Our target was a DUF2087 domain-containing protein from Actinomycetes, possibly just one domain of the full protein. The site was a stretch of helix and loop where valines and prolines lay among positively charged side chains.

The target sequence was: MTQGQAGVDRARALADPASFDEIADPGLRRVLRAYLVRGRLPVVPRGGAKRSLLLAYLATAFEPGVRYPESEVNSIVGTWNPDVAALRRYLVDEGLLARQDSVYWRCGGWV

The starting binder, an 88-residue miniprotein, was: MSSSSSEEDKLFDKNYSPFLKLYKLFQKILDEDDDDDDDDDDEVDEAYRDFKEFIFDAAKTASDLDDAFKKIKNYLKRFALRRRRRRR

Every structure here, and every effect on binding, was predicted by computation rather than measured.

The binder's first helix ran along the target's loop from Val37 to Arg46, while its second faced Arg30 through Arg38 and reached Lys50. Each variant was compared with the parent, meaning the best design up to that point.

We begin with D45L, which made predicted binding much weaker. Asp45, on the binder's second helix, had formed a salt bridge with the target's Lys50, hydrogen-bonded to Tyr35 and touched Arg30. Leucine could supply neither polar bond, which may have mattered in this parent, but the variant could not be placed reliably on the target.

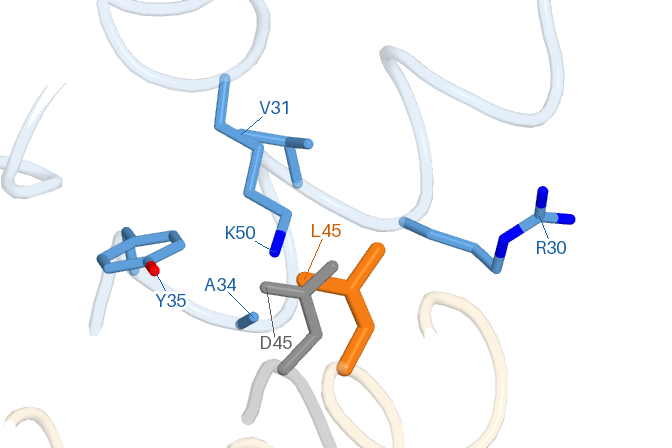
D45L, with the old side chain in gray, the new one in orange, and the target's Arg30, Val31, Ala34, Tyr35 and Lys50 in blue. The close-ups each come from a single predicted structure, whose polar contacts are dashed; the description keeps to bonds found in a majority of the models.

With Y23E, predicted binding also fell sharply. The binder's Tyr23, on the first helix, had rested against the target's Val37 and Pro42. No dependable model of the complex emerged, but a charged carboxylate was presumably a poor partner for those nonpolar side chains.

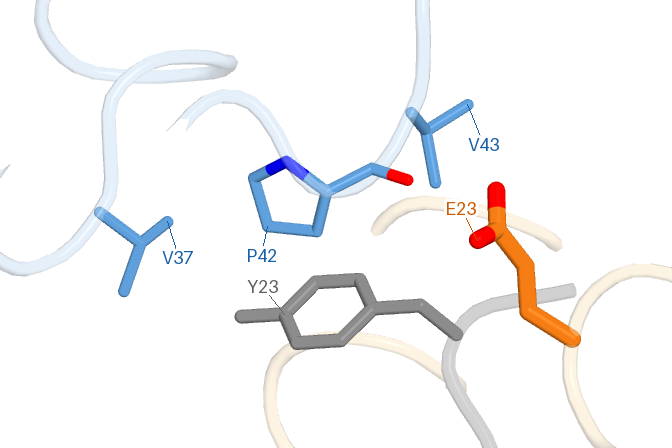
Y23E beside the target's Val37, Pro42 and Val43.

K52Q gave much stronger predicted binding. On the second helix, Lys52 had hydrogen-bonded to the target backbone at Arg33 and Leu36 and touched Val37. Glutamine kept the Arg33 and Val37 contacts, gave up Leu36 and added a hydrogen bond to Arg38. A neutral amide, able both to donate and to accept hydrogen bonds, probably suited these arginine-rich surroundings better than another positive charge. This variant became the parent.

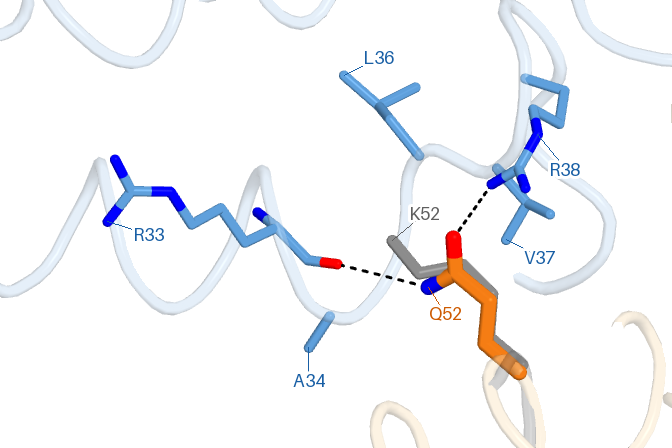
K52Q with the target's Arg33, Leu36, Val37 and Arg38.

Y16Q weakened predicted binding greatly. Tyr16, on the binder's first helix, had lain against the target's Arg40 and Pro42 and hydrogen-bonded to the backbone of Trp80. The variant's placement was uncertain, though a plausible cost was the loss of the broad ring that had covered this surface.

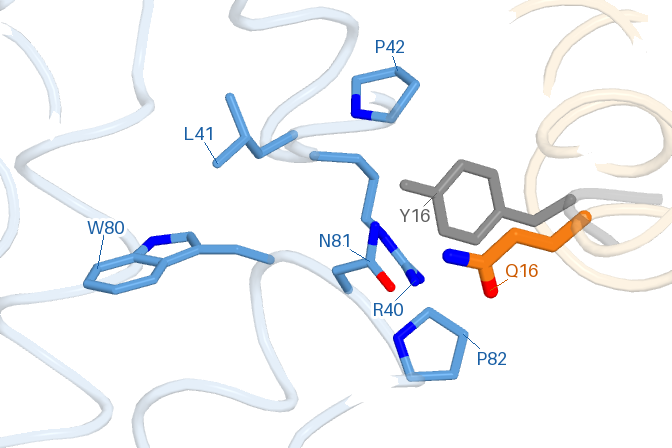
Y16Q near the target's Arg40, Pro42, Trp80 and Pro82.

For Q27M, predicted binding was far weaker. Gln27, late in the first helix, had touched the target's Val43 and Arg46 and hydrogen-bonded to the backbone of Val44. Methionine had a similar size but no amide, so that bond was the likely loss, although there was no trustworthy structure to confirm it.

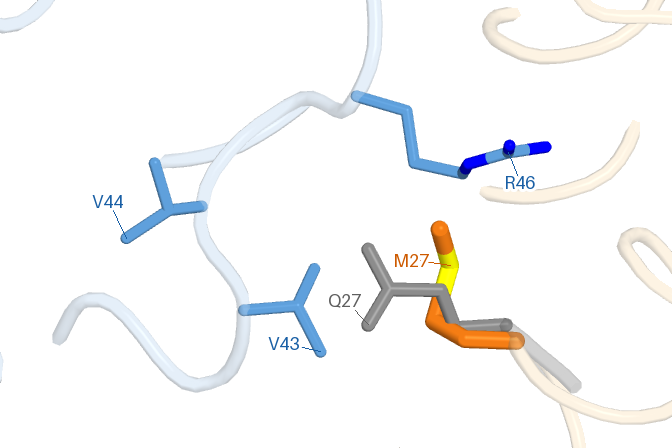
Q27M alongside the target's Val43, Val44 and Arg46.

Y48L led to weaker predicted binding. From the second helix, Tyr48 had spanned the target's Ala34, Tyr35 and Val43. Leucine kept Ala34 and Tyr35 but fell short of Val43, and the binder's Asp45 lost its hydrogen bond to Tyr35. The binder's Tyr23 picked up contact with Val43, apparently without making up for the missing ring.

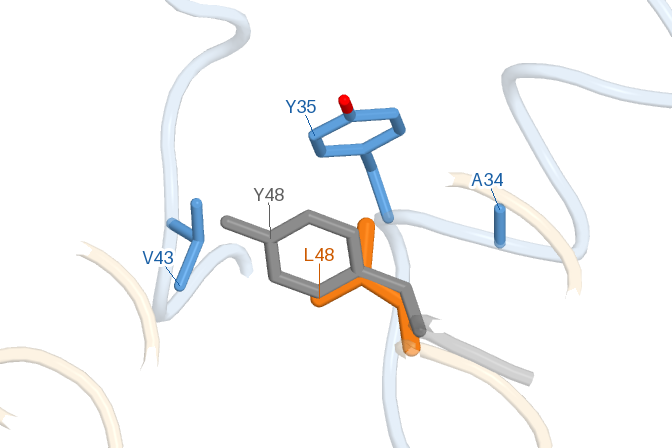
Y48L facing the target's Ala34, Tyr35 and Val43.

Q52N left predicted binding weaker than the parent's. Asparagine still touched the target's Val37, but it hydrogen-bonded to the backbone of Ala34 instead of Arg33 and lost the bond to Arg38. The amide was the same, on a side chain one carbon shorter, so reach seemed to count here too.

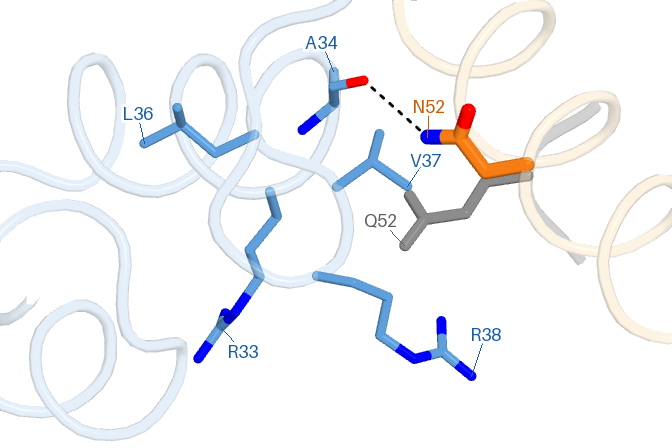
Q52N with the target's Arg33, Ala34, Val37 and Arg38.

With D9N, predicted binding became much weaker. Asp9, early in the first helix, had formed a salt bridge with the target's Arg38, which asparagine only grazed. The binder's Asp13 paired with Arg38 in its place, without rescuing the variant. Since the mutation preserved shape and removed charge, the charge was probably what mattered.

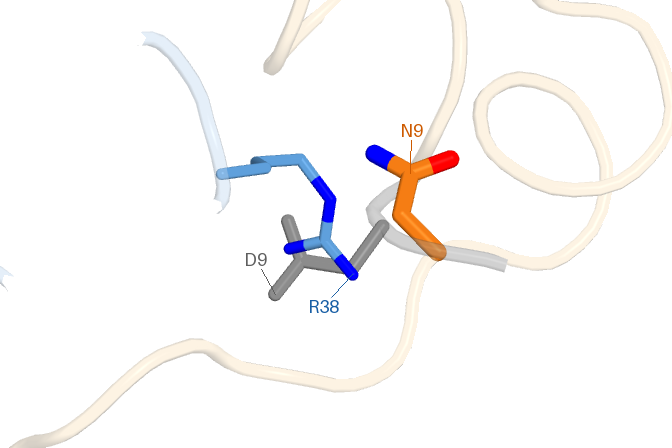
D9N next to the target's Arg38.

Y48Q produced far weaker predicted binding. Like leucine, glutamine stayed against the target's Ala34 and Tyr35 and lost Val43. The binder's Asp41 also lost its salt bridge with Lys50. Taken together, the substitutions suggested that position 48 needed both size and a largely nonpolar surface.

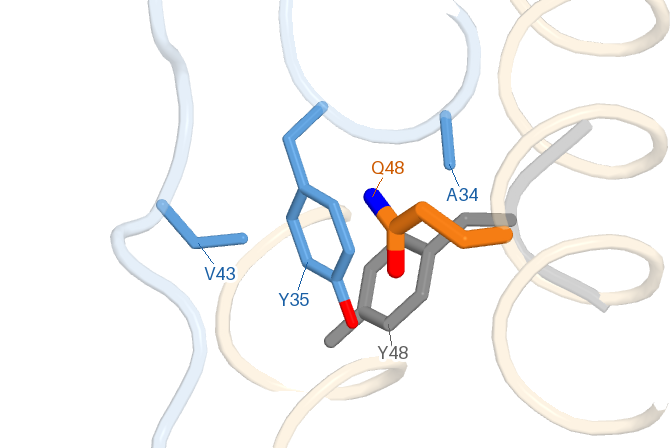
Y48Q opposite the target's Ala34, Tyr35 and Val43.

D45L, now made in the parent carrying Gln52, strengthened predicted binding. The binder gave up Asp45's salt bridges with the target's Arg30 and Lys50 and its hydrogen bond to Tyr35. Leucine instead nestled among Val31, Ala34 and Tyr35 while still touching Arg30 and Lys50, and this nonpolar contact plausibly outweighed the lost bonds.

The same mutation had been very costly earlier, and only K52Q separated the two parents. Perhaps Gln52 settled the second helix enough for leucine to fit, though the contacts did not establish that. D45L was carried forward.

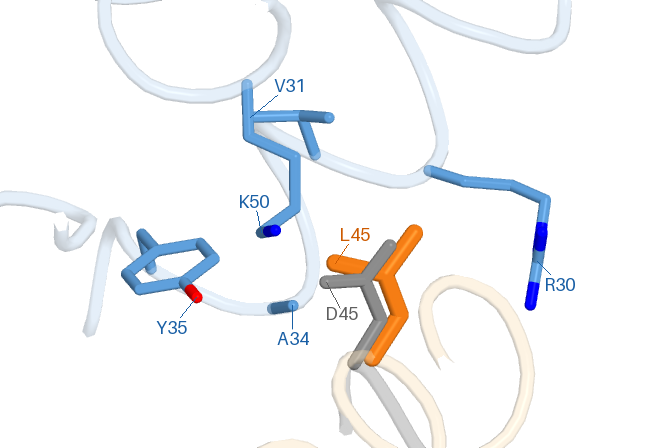
D45L among the target's Arg30, Val31, Ala34, Tyr35 and Lys50.

Y23F made predicted binding stronger. Phenylalanine met the target's Val37 and Pro42 just as tyrosine had, and the binder's Gln52 gained a hydrogen bond to the backbone of Ala34. The tyrosine hydroxyl had made no bond to the target, so removing it may have spared the cost of burying a polar group. That reading also fitted the earlier glutamate. The new parent thus carried K52Q+D45L+Y23F.

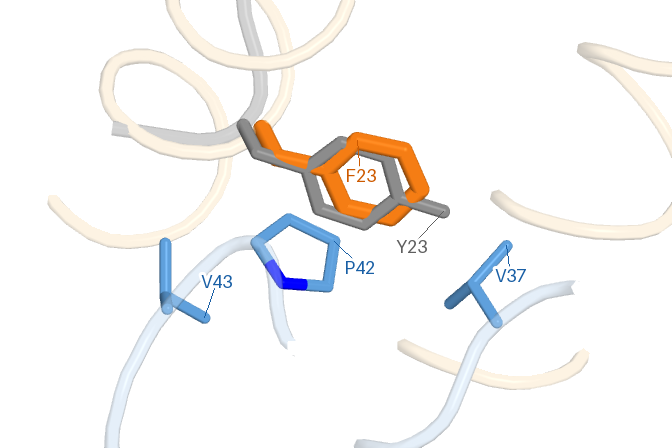
Y23F against the target's Val37, Pro42 and Val43.

L20A left predicted binding about the same. Leu20, on the first helix, had covered the target's Pro42 and Pro82, whereas alanine just brushed Pro42. The binder's Tyr16 lost its backbone hydrogen bonds to Leu41 and Trp80, while the binder's Lys24 gained contact with Val43. Bulk at position 20 appeared dispensable, but with nothing gained, leucine stayed.

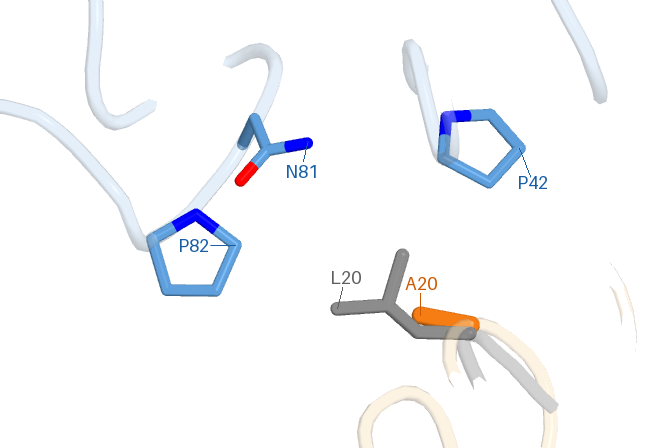
L20A near the target's Pro42, Asn81 and Pro82.

After S6A, predicted binding was weaker. Neither serine nor alanine, near the start of the first helix, made lasting contact with the target. Elsewhere, the binder's Tyr16 and Arg49 lost hydrogen bonds to the target backbone at Leu41 and Arg33, respectively. The contacts did not explain how this mutation reached that far.

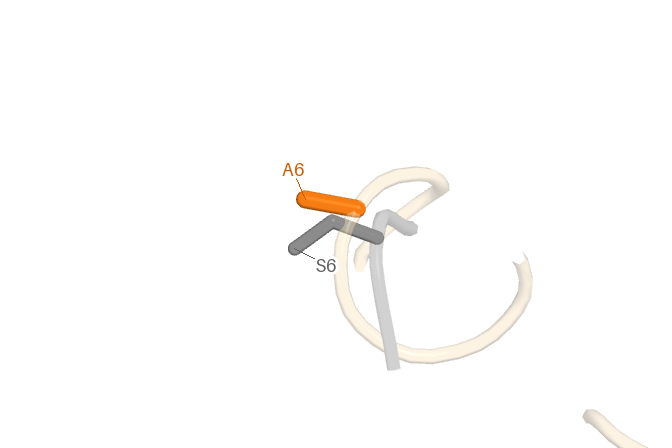
S6A, with no target residue close enough to be drawn.

Y16F made little difference to predicted binding. Phenylalanine kept the contacts with the target's Arg40, Pro42 and Pro82 while losing the hydrogen bonds to the backbone of Leu41 and Trp80. Set beside the glutamine result, this pointed to the ring as the important part, rather than the hydroxyl. The parent kept its tyrosine.

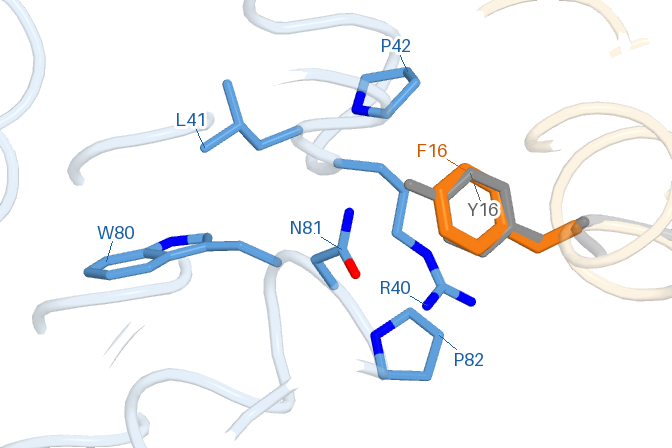
Y16F with the target's Arg40, Leu41, Pro42, Trp80 and Pro82.

E8K resulted in weaker predicted binding. Glu8, on the first helix, had paired with the target's Arg38 in the starting design, but by now it had no stable contact, and lysine made none either. The binder's Phe12 lost touch with Arg40, and its Tyr16 lost the bond to Leu41. Reversing a charge near this positive surface may have caused repulsion at a distance.

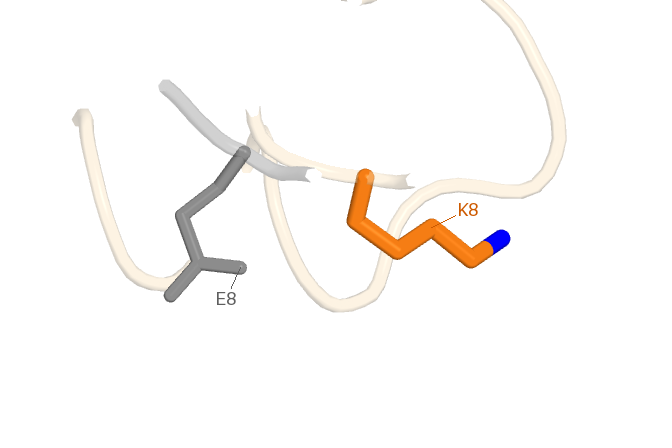
E8K, with no target residue near enough to show.

Predicted binding was essentially unchanged by N74A. The position lay on the binder's third helix, and neither side chain engaged the target, which was consistent with the lack of effect. Asn74 was retained.

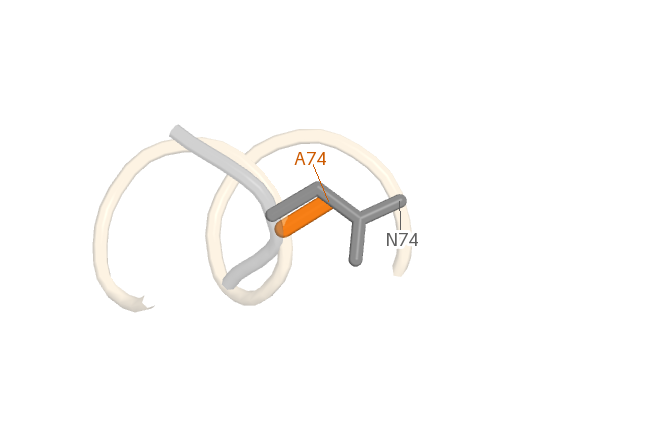
N74A, with no target residue within drawing range.

With R49E, predicted binding weakened. Arg49, on the second helix, had lain along the target's Arg33 and Ala34 and hydrogen-bonded to the backbone of Arg33. Glutamate kept only Ala34. In the binder's loop, Asp31 gained a salt bridge with the target's Arg46, but Glu32 lost its hydrogen bonds to Tyr35 and Arg46. An acid might have seemed natural on so positive a surface, yet arginine's length and ability to donate a hydrogen bond were apparently worth more.

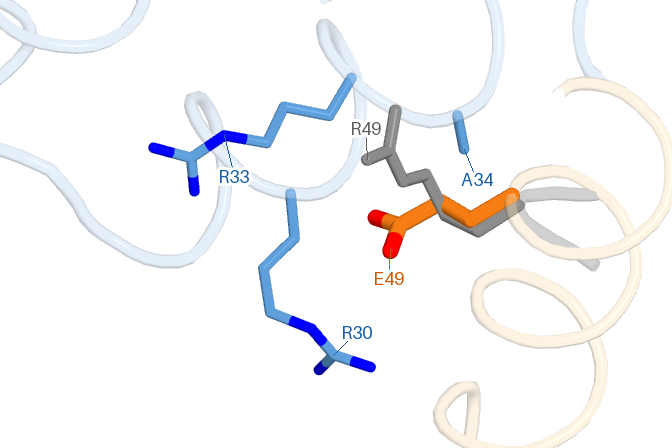
R49E beside the target's Arg30, Arg33 and Ala34.

The best design overall was therefore K52Q+D45L+Y23F, with a confidently modelled interface and much stronger predicted binding than the starting binder.

Its sequence was: MSSSSSEEDKLFDKNYSPFLKLFKLFQKILDEDDDDDDDDDDEVLEAYRDFQEFIFDAAKTASDLDDAFKKIKNYLKRFALRRRRRRR

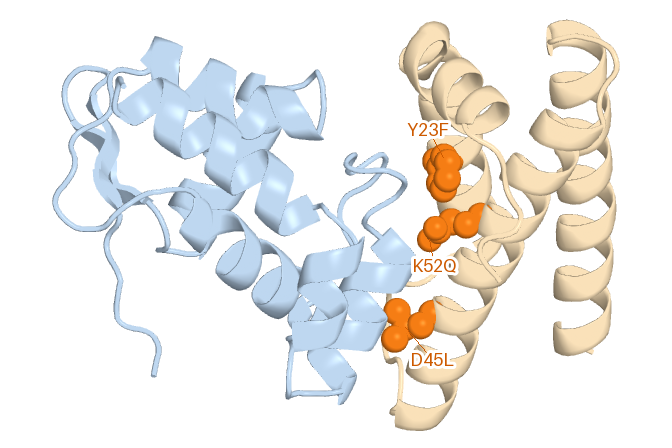
The final complex, with the target in pale blue, the binder in pale orange and the side chains changed by K52Q+D45L+Y23F as orange spheres.

So what did this target want from a binder? The predictions favored aromatic rings over its nonpolar patches: tyrosine or phenylalanine at binder position 16 against Pro42 and Pro82, phenylalanine at 23 against Val37 and Pro42, and tyrosine at 48 reaching Val43. They favored leucine at 45, but only once Gln52 was present. For the target's exposed backbone, they favored long hydrogen-bond donors, namely the binder's Gln27, Arg49 and Gln52. They also favored negative charge early in the first helix, above all Asp9 opposite the target's Arg38.

The predictions disfavored trading those rings for smaller or more polar side chains, removing the amide at 27, shortening it at 52, and losing the acids at 8 or 9. Positions 20 and 74 tolerated alanine, while position 6 did not, for unclear reasons. Negative charge was no general remedy on this positive target, since glutamate at either 23 or 49 weakened predicted binding.